Scientist: The target is a bacterial P-II family nitrogen regulator: MKEIKAFIRPNMLDAVLRALHEHPAFPGVTVLSVRGFGKVADRGPGTGYDTTEMAKLECIVDDEMADDVAVVIRDNASTGRPGDGKITISTLETVIRIRTGESGSSAIA

The starting antibody Fv, with each chain numbered sequentially, is: VH: QVQLVQSGAEVKKPGSSVKVSCKASGGSFNIFAMHWVRQAPGQGLEWMGEIVSMFSYTDYNQRFKGRVTITADESTSTAYMELSSLRSEDTAVYYCARIDPERDADGFAIWGQGTLVTVSS VL: DIVMTQTPLSLSVTPGQPASISCRSSQSLLRNNGKSQLHWYLQKPGQSPQLLIYEASNRASGVPDRFSGSGSGTDFTLKISRVEAEDVGVYYCMQGLEAPYTFGQGTKLEIK

Predicted complex (target, then binder):
């Protein structure tokens, strides 16, 4: 089982969500509003530090789906410019459905 | 289905401001961009800007150079476009528009009915 | 800004005949997902624009199959296989690749 986290441009969210919705058996995604802090290369003279609004996506998928989902996110969130964000894929030991106590792949659906 | 209903026509004097509303019904509001597009009489379409309210994200056409402000009220599912320092060439129909996430369609599938703003002495 | 150029700007067509409208962008509209961010709209007299074609070649829901879009990158075409009286209006192409999003000048379709 994998956890996918993605930090993407807010204005690319609708394209990403539409593409994920089209993906068969995709179990769903949580969307968060976050602020990133770091050096902003294209913000004019003096290259300052600033916070940047980002959309954060989190989803839990079976191992065999993880690469496909990550590609869908990458290809629909990319503008080709600095600041497009990042995707991380992490291996999970356990997933538990709170309502039923089910664990493993049955807890994802 | 998602519908966009805009505020009524307005007549304004040069130098004043106008604020047009766009109320969404029948779907998610805060995670999808609301776009504003205008059309002067007999002219083409011109994109003014967008808002994604969940992220407080706005982007504006630099042609308007700080005269346009786009805001949203998530509790009423309403977006607003304010244009300041009005000139006669700002006379136009102002549209809100967005994608339809229930259809497999990119592009502006949903449009408001338009709001005529007339700027005259 | 990406400049969108439509040709012709005006088109007069006998009912039942085909029509073709060209749209050219100053830059490639291809996104990394392999889809060109080029959309076509029809604005009928007195109405808001309506989406006809998205991502160059996909018909929007409810659009008759006599409408088709083609092209990739910088050169795009909207075709109407058999023009009907209800097709009268102004056709716009729009790039959705990067802000500011921009429209072509419009092509007015009339029935002769």
């Amino acid at each position: 089982m994998k956890e996918i986290k993605a930090f993407i441009r807010p204005n690319m969210l609708d394209a990403v969500l539409r593409a994920l919705h089209e993906h068969p058996a995709f179990p769903g995604v949580t969307v968060l509003s976050v602020r990133g802090f770091g050096k902003v290369a294209d913000r004019g003279p003096g290259t300052g530090y600033d916070t940047t609004e980002m959309a954060k996506l989190e989803c839990i998928v079976d191992d065999e789906m993880a690469d496909d989902v990550a590609v869908v996110i990458r290809d629909n969130a990319s503008t080709g410019r600095p600041g497009d964000g990042k995707i991380t894929i992490s291996t999970l030991e356990t997933v538990i459905r709170i309502r039923t106590g089910e664990s493993g792949s049955s807890a994802i659906a | 289905q998602v519908q966009l209903v805009q505020s009524g026509a307005e007549v304004k004097k040069p130098g004043s401001s106008v604020k047009v509303s766009c109320k969404a019904s029948g779907g998610s509001f805060n995670i999808f961009a609301m776009h504003w597009v205008r059309q002067a009489p007999g002219q083409g379409l011109e994109w003014m800007g967008e808002i994604v309210s969940m992220f407080s994200y706005t982007d504006y056409n630099q042609r308007f150079k700080g005269r346009v402000t786009i805001t949203a009220d998530e509790s009423t599912s309403t977006a607003y476009m304010e244009l300041s320092s009005l000139r006669s060439e700002d006379t136009a129909v102002y549209y809100c528009a967005r994608i339809d996430p229930e259809r497999d369609a990119d592009g502006f599938a949903i449009w408001g009915q338009g709001t005529l703003v007339t700027v005259s002495s | 800004d990406i400049v969108m150029t439509q040709t012709p700007l005006s088109l007069s067509v006998t009912p039942g005949q085909p029509a073709s409208i060209s749209c050219r962008s100053s830059q490639s509209l291809l996104r990394n997902n392999g889809k060109s961010q080029l959309h076509w709209y029809l604005q009928k007299p007195g109405q808001s624009p309506q989406l006809l074609i998205y991502e160059a070649s996909n018909r929007a829901s409810g659009v008759p199959d006599r409408f088709s879009g083609s092209g990739s990158g910088t050169d795009f075409t909207l075709k109407i296989s058999r023009v009907e009286a209800e097709d009268v209006g102004v056709y716009y192409c729009m790039q959705g690749l990067e802000a500011p999003y921009t429209f072509g000048q419009g092509t007015k379709l009339e029935i002769k």

Colleague: Every structure here, and every gain, loss or lack of change, is computed rather than measured.

Scientist: With H: and L: marking the antibody's heavy and light chains, and target residues left unprefixed, what does H:F55R in CDR-H2 do?

Colleague: This mutant is expected to be a weaker binder than the starting design, which remains the parent. An aromatic ring gives way to a long, positively charged side chain. Neither version can be placed reliably on the target, so no particular contact explains the loss.

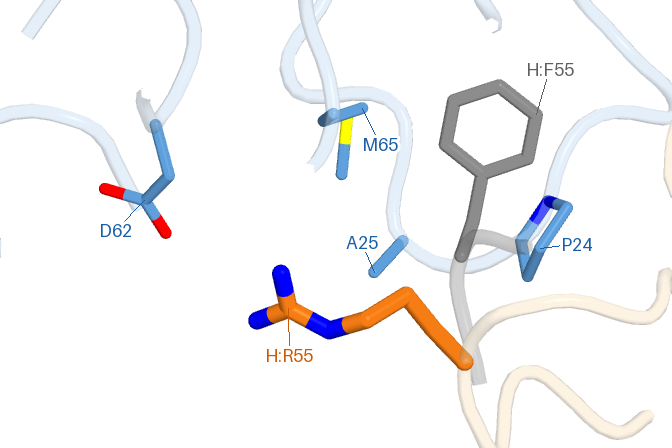
H:F55R near target Pro24, Ala25, Asp62 and Met65, with the old binder laid onto the new pose, the old side chain in gray, the new one in orange and target residues in blue. In every panel, a dashed line is a polar contact in that particular model; the text counts only contacts that most of the models share.

Scientist: What about H:I31Y, in CDR-H1?

Colleague: It too is expected to be a weaker binder, so H:Ile31 stays. Tyrosine is bulkier and more polar than isoleucine, but the binding geometry is uncertain with either residue, leaving the cause open.

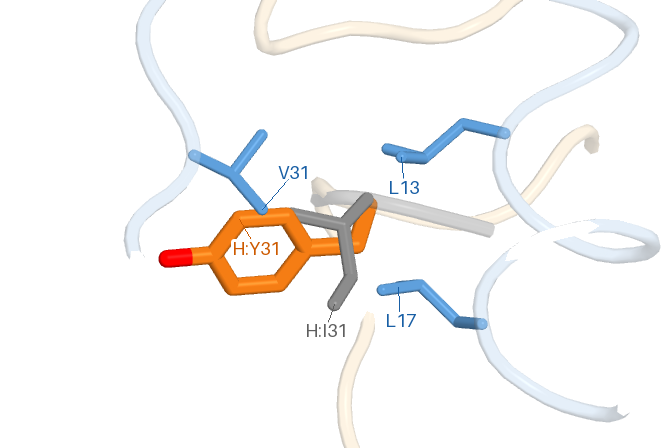
H:I31Y with target Leu13, Leu17 and Val31.

Scientist: And L:N33H, in CDR-L1?

Colleague: Again a weaker binder is expected, and the parent is unchanged. The mutation exchanges an amide for a larger imidazole ring. Without a dependable pose before or after, I can't tie the result to an interaction.

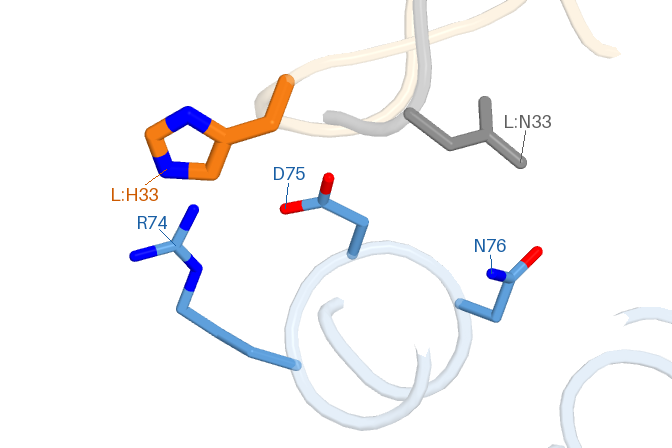
L:N33H with target Arg74, Asp75 and Asn76.

Scientist: How does H:D104L in CDR-H3 fare?

Colleague: It is expected to be a stronger binder and becomes the parent. The earlier placement is uncertain, but this mutant has a credible pose, with H:Leu104 lying against target Arg18 and His21 and making a backbone hydrogen bond to Arg18. Leucine plausibly suits this helix because arginine's carbon stem and histidine's ring both offer surfaces for nonpolar packing.

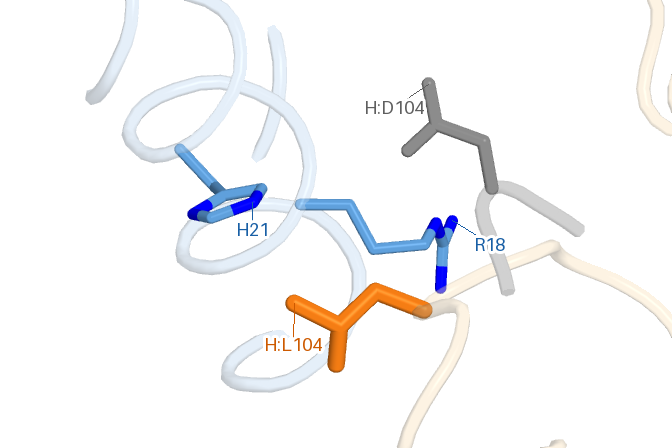
H:D104L with target Arg18 and His21, the old binder superimposed on the new pose.

Scientist: What happens with H:D106L, in the same loop?

Colleague: The expectation is a stronger binder, and the mutation is carried forward. H:Asp106 touches target Arg18 and forms a salt bridge with it. Leucine gives up the bridge but rests against Asp14 and Ala15 as well as Arg18. Broader packing, and removing a negative charge near Asp14, may outweigh both the lost bridge and a new close approach between the positive charges of L:Lys35 and Arg18.

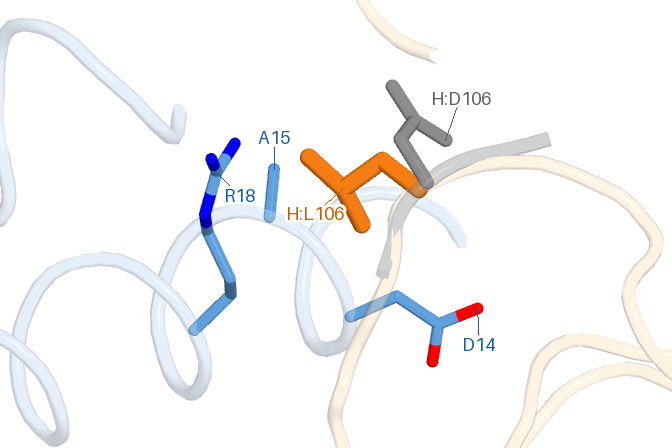
H:D106L with target Asp14, Ala15 and Arg18.

Scientist: Staying in CDR-H3, what does H:L104F give?

Colleague: Predicted binding is about the same, so the parent keeps leucine. Both side chains meet target Arg18 and His21, and phenylalanine also reaches Leu17. The site seems to accept a larger hydrophobic group without rewarding the extra contact.

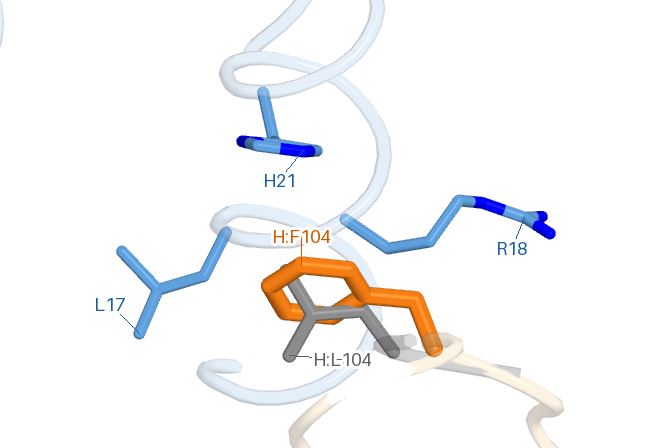
H:L104F with target Leu17, Arg18 and His21.

Scientist: How about L:N33S, in CDR-L1?

Colleague: This one is expected to be a stronger binder and takes over as parent. Serine retains asparagine's contact with target Asp75, including a hydrogen bond between their backbones, but loses the packing and hydrogen bond with Asn76.

Elsewhere, target Arg18 gains a backbone hydrogen bond with H:Arg103 and a hydrogen bond with framework residue L:Tyr54. It also loses its unfavorable proximity to L:Lys35 and its salt bridge with L:Glu55. The smaller side chain may help indirectly, by letting the loops settle differently.

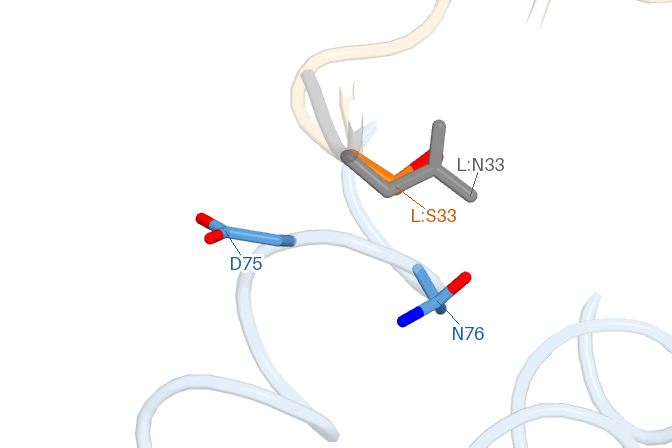
L:N33S with target Asp75 and Asn76.

Scientist: What is the effect of H:L104E, in CDR-H3?

Colleague: A far weaker binder is expected, and leucine stays. In this parent, H:Leu104 contacts target Leu17, Arg18 and His21. Glutamate keeps the latter two and hydrogen-bonds to His21, but loses Leu17 and brings its negative charge close to Glu22. H:Phe32 also parts from Asp14 and Leu17, and H:Arg103 loses its bond to Arg18. Repulsion and poorer packing probably outweigh the gains, which include a restored salt bridge from L:Glu55 to Arg18.

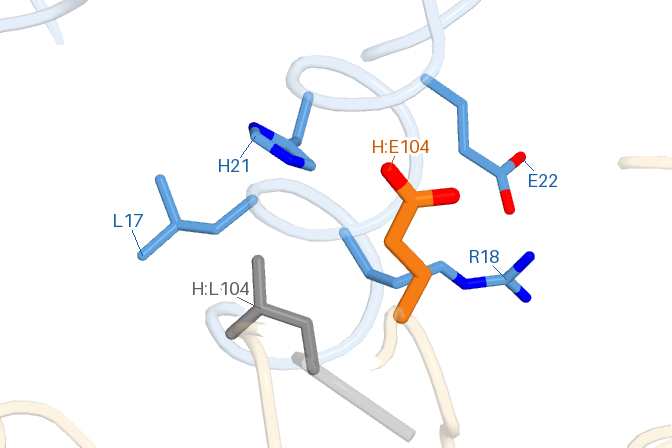
H:L104E with target Leu17, Arg18, His21 and Glu22.

Scientist: And H:V52I, in CDR-H2?

Colleague: The mutant is expected to be a stronger binder, making it the new parent. Valine has no consistent contact with the target, whereas isoleucine reaches Pro10 and Asn11. H:Ile31 also comes to rest against Leu13 and Val31. The extra carbon appears to fill a gap and may help seat the neighboring loop.

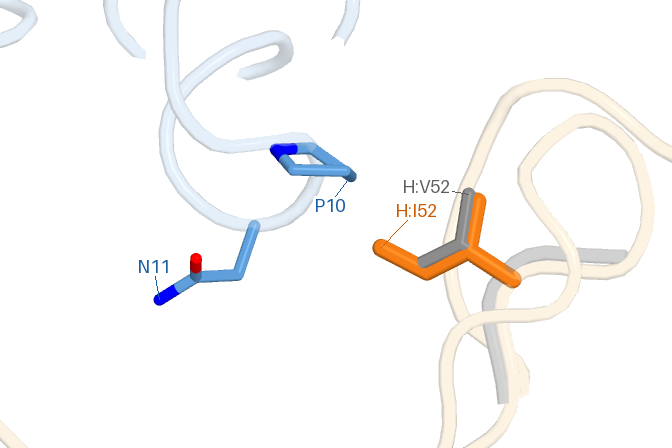
H:V52I with target Pro10 and Asn11.

Scientist: Where does H:L106Y in CDR-H3 leave things?

Colleague: It is expected to be a much weaker binder, so H:Leu106 is retained. Tyrosine still meets target Ala15 and Arg18 but lacks leucine's contact with Asp14. H:Ile31 loses Leu13 and Val31, and H:Leu104 loses Leu17. My inference is that the large, rigid ring fits poorly against this helix and disturbs packing across the interface.

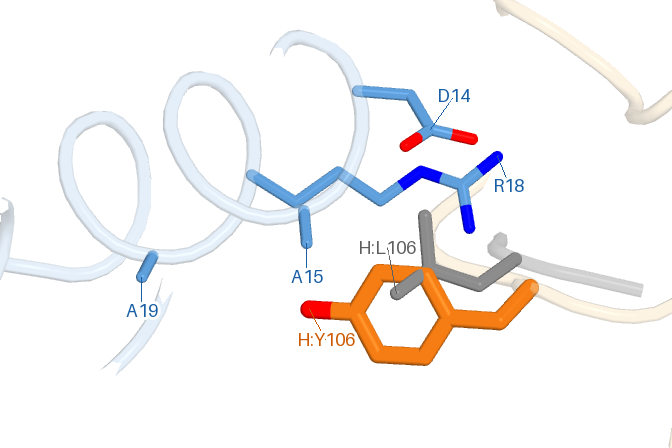
H:L106Y with target Asp14, Ala15, Arg18 and Ala19.

Scientist: What does L:N32L do in CDR-L1?

Colleague: Essentially no change in binding is expected, and the parent keeps asparagine. Both residues sit against target Asp75, but leucine loses the hydrogen bond to Ser78, in a target loop. That bond may be worth little, or leucine's packing may make up for it.

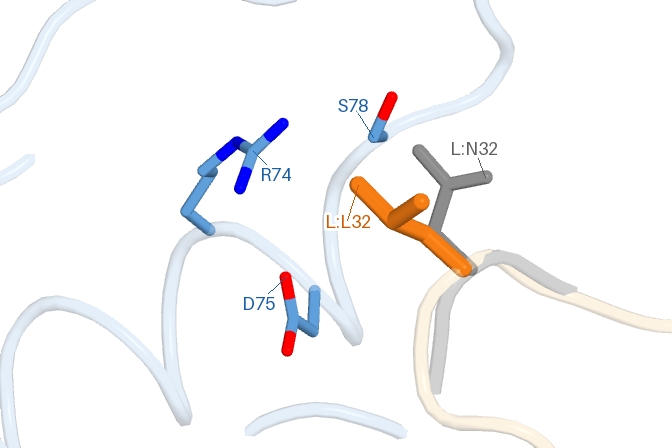
L:N32L with target Arg74, Asp75 and Ser78.

Scientist: How does H:M54D in CDR-H2 compare?

Colleague: It is expected to be a weaker binder and is not carried forward. H:Met54 lies along a target strand, touching Val31, Leu32 and Ser33. Aspartate preserves the backbone hydrogen bond to Ser33 but none of that packing. H:Ile31 and H:Phe55 also lose Val31, though H:Ser56 picks up Glu53. A short, charged side chain seems a poor substitute for methionine's flexible, nonpolar reach.

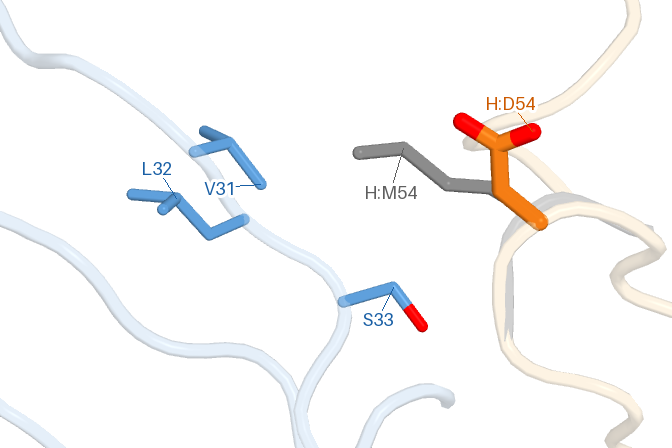
H:M54D with target Val31, Leu32 and Ser33.

Scientist: And next door, H:F55P?

Colleague: Here the expectation is a far weaker binder, so phenylalanine stays. Its ring spans target Pro10 and Leu13 on the helical side, and Val31, Ser33, Met54 and Ala55 on the strands. Proline no longer reaches Leu13 or Val31. H:Met54 also loses Val31 and Leu32, and H:Ile31 loses Val31. Proline probably underfills this largely hydrophobic patch, and its constrained backbone may distort the loop.

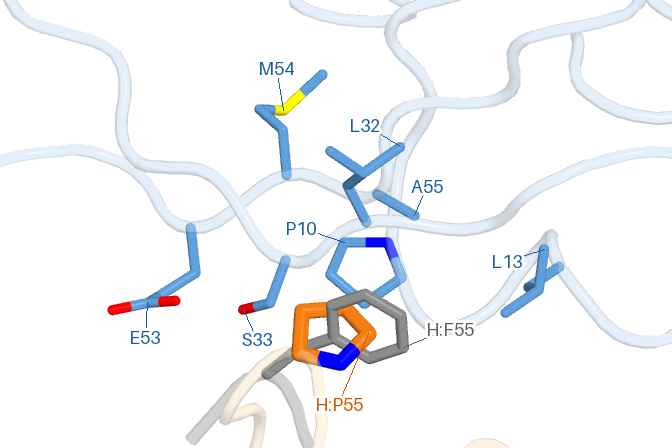
H:F55P with target Pro10, Leu13, Leu32, Ser33, Glu53, Met54 and Ala55.

Scientist: What comes of L:S33R, in CDR-L1?

Colleague: That mutant is expected to be a weaker binder, and serine is kept. The packing and backbone hydrogen bond with target Asp75 disappear, while the new positive charge sits near Arg74. H:Arg103 loses its bond to Arg18, although L:Glu55 regains its salt bridge there and L:Arg31 touches Asn76. Repulsion is a likely contributor. Size may matter too, since histidine fares worse than asparagine at this position and serine fares better.

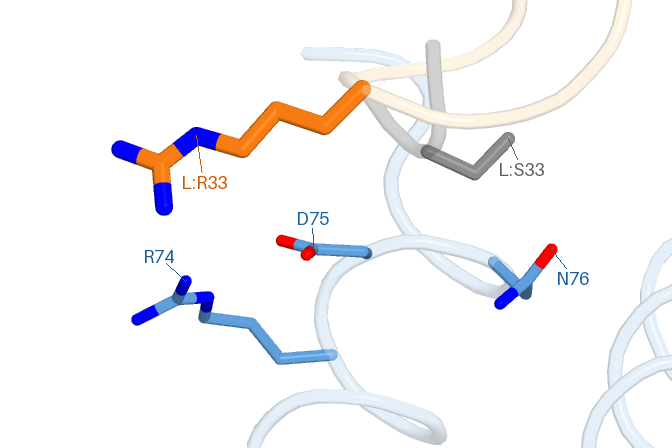
L:S33R with target Arg74, Asp75 and Asn76.

Scientist: What about L:R31S, in the same loop?

Colleague: A much weaker binder is expected, so the parent stands. L:Arg31 leans against target Met12, while serine makes no lasting target contact. Once more, Arg18 trades its bond with H:Arg103 for a salt bridge with L:Glu55. Arginine's length may be what covers Met12, though this substitution cannot separate length from charge.

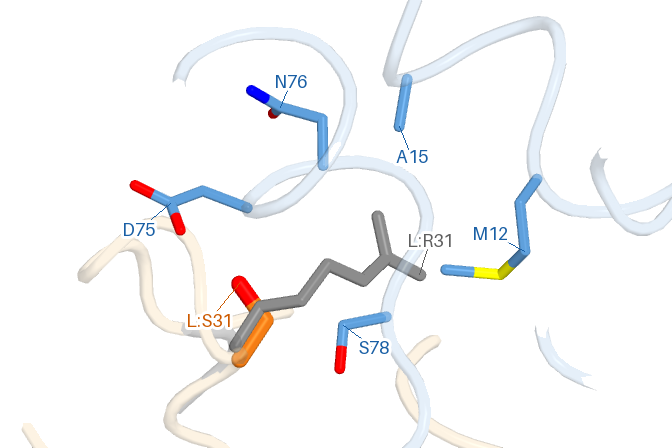
L:R31S with target Met12, Ala15, Asp75, Asn76 and Ser78.

Scientist: Which design ranks best overall?

Colleague: The one carrying H:V52I+H:D104L+H:D106L+L:N33S. It is expected to be a far stronger binder than the starting design, and its interface is predicted with confidence.

Its sequence is: VH: QVQLVQSGAEVKKPGSSVKVSCKASGGSFNIFAMHWVRQAPGQGLEWMGEIISMFSYTDYNQRFKGRVTITADESTSTAYMELSSLRSEDTAVYYCARIDPERLALGFAIWGQGTLVTVSS VL: DIVMTQTPLSLSVTPGQPASISCRSSQSLLRNSGKSQLHWYLQKPGQSPQLLIYEASNRASGVPDRFSGSGSGTDFTLKISRVEAEDVGVYYCMQGLEAPYTFGQGTKLEIK

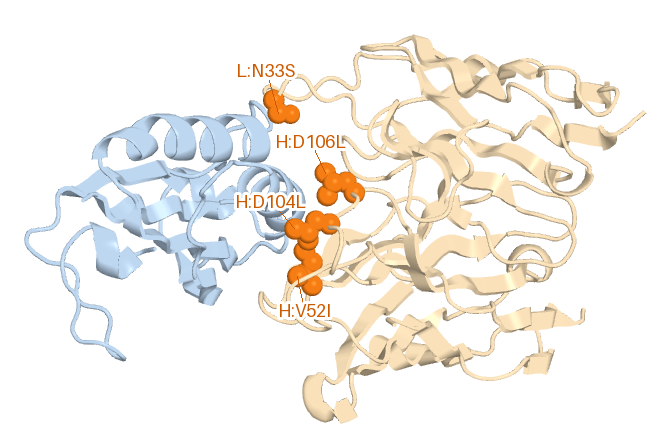
The whole final complex, with the target in pale blue, the binder in pale orange and the side chains changed by H:V52I+H:D104L+H:D106L+L:N33S as orange spheres.

Scientist: So what does this target want from a binder?

Colleague: The predictions favor well-fitted nonpolar side chains, even against the charged helical stretch from Asp14 to His21. There, H:Leu104 and H:Leu106 provide the packing, with phenylalanine tolerated in place of H:Leu104. Around them, H:Phe32 meets Asp14 and Leu17, H:Arg103 and L:Tyr54 hydrogen-bond to Arg18, and L:Lys35 pairs with Glu22.

On the target strands and the adjoining helix, they favor aromatic H:Phe55, long, nonpolar H:Met54 and branched H:Ile31 clustered around Val31, with H:Ile52 and H:Tyr57 covering Pro10 and Asn11. In CDR-L1, they favor long L:Arg31 against Met12 and small L:Ser33 bonded to the backbone of Asp75, while L:Asn32 can give way to leucine.

They argue against acidic replacements for H:Leu104 or H:Met54, tyrosine for H:Leu106 or H:Ile31, and proline or arginine for H:Phe55. In the light chain, they disfavor shortening L:Arg31 to serine or replacing L:Ser33 with a bulky, positive side chain beside target Arg74.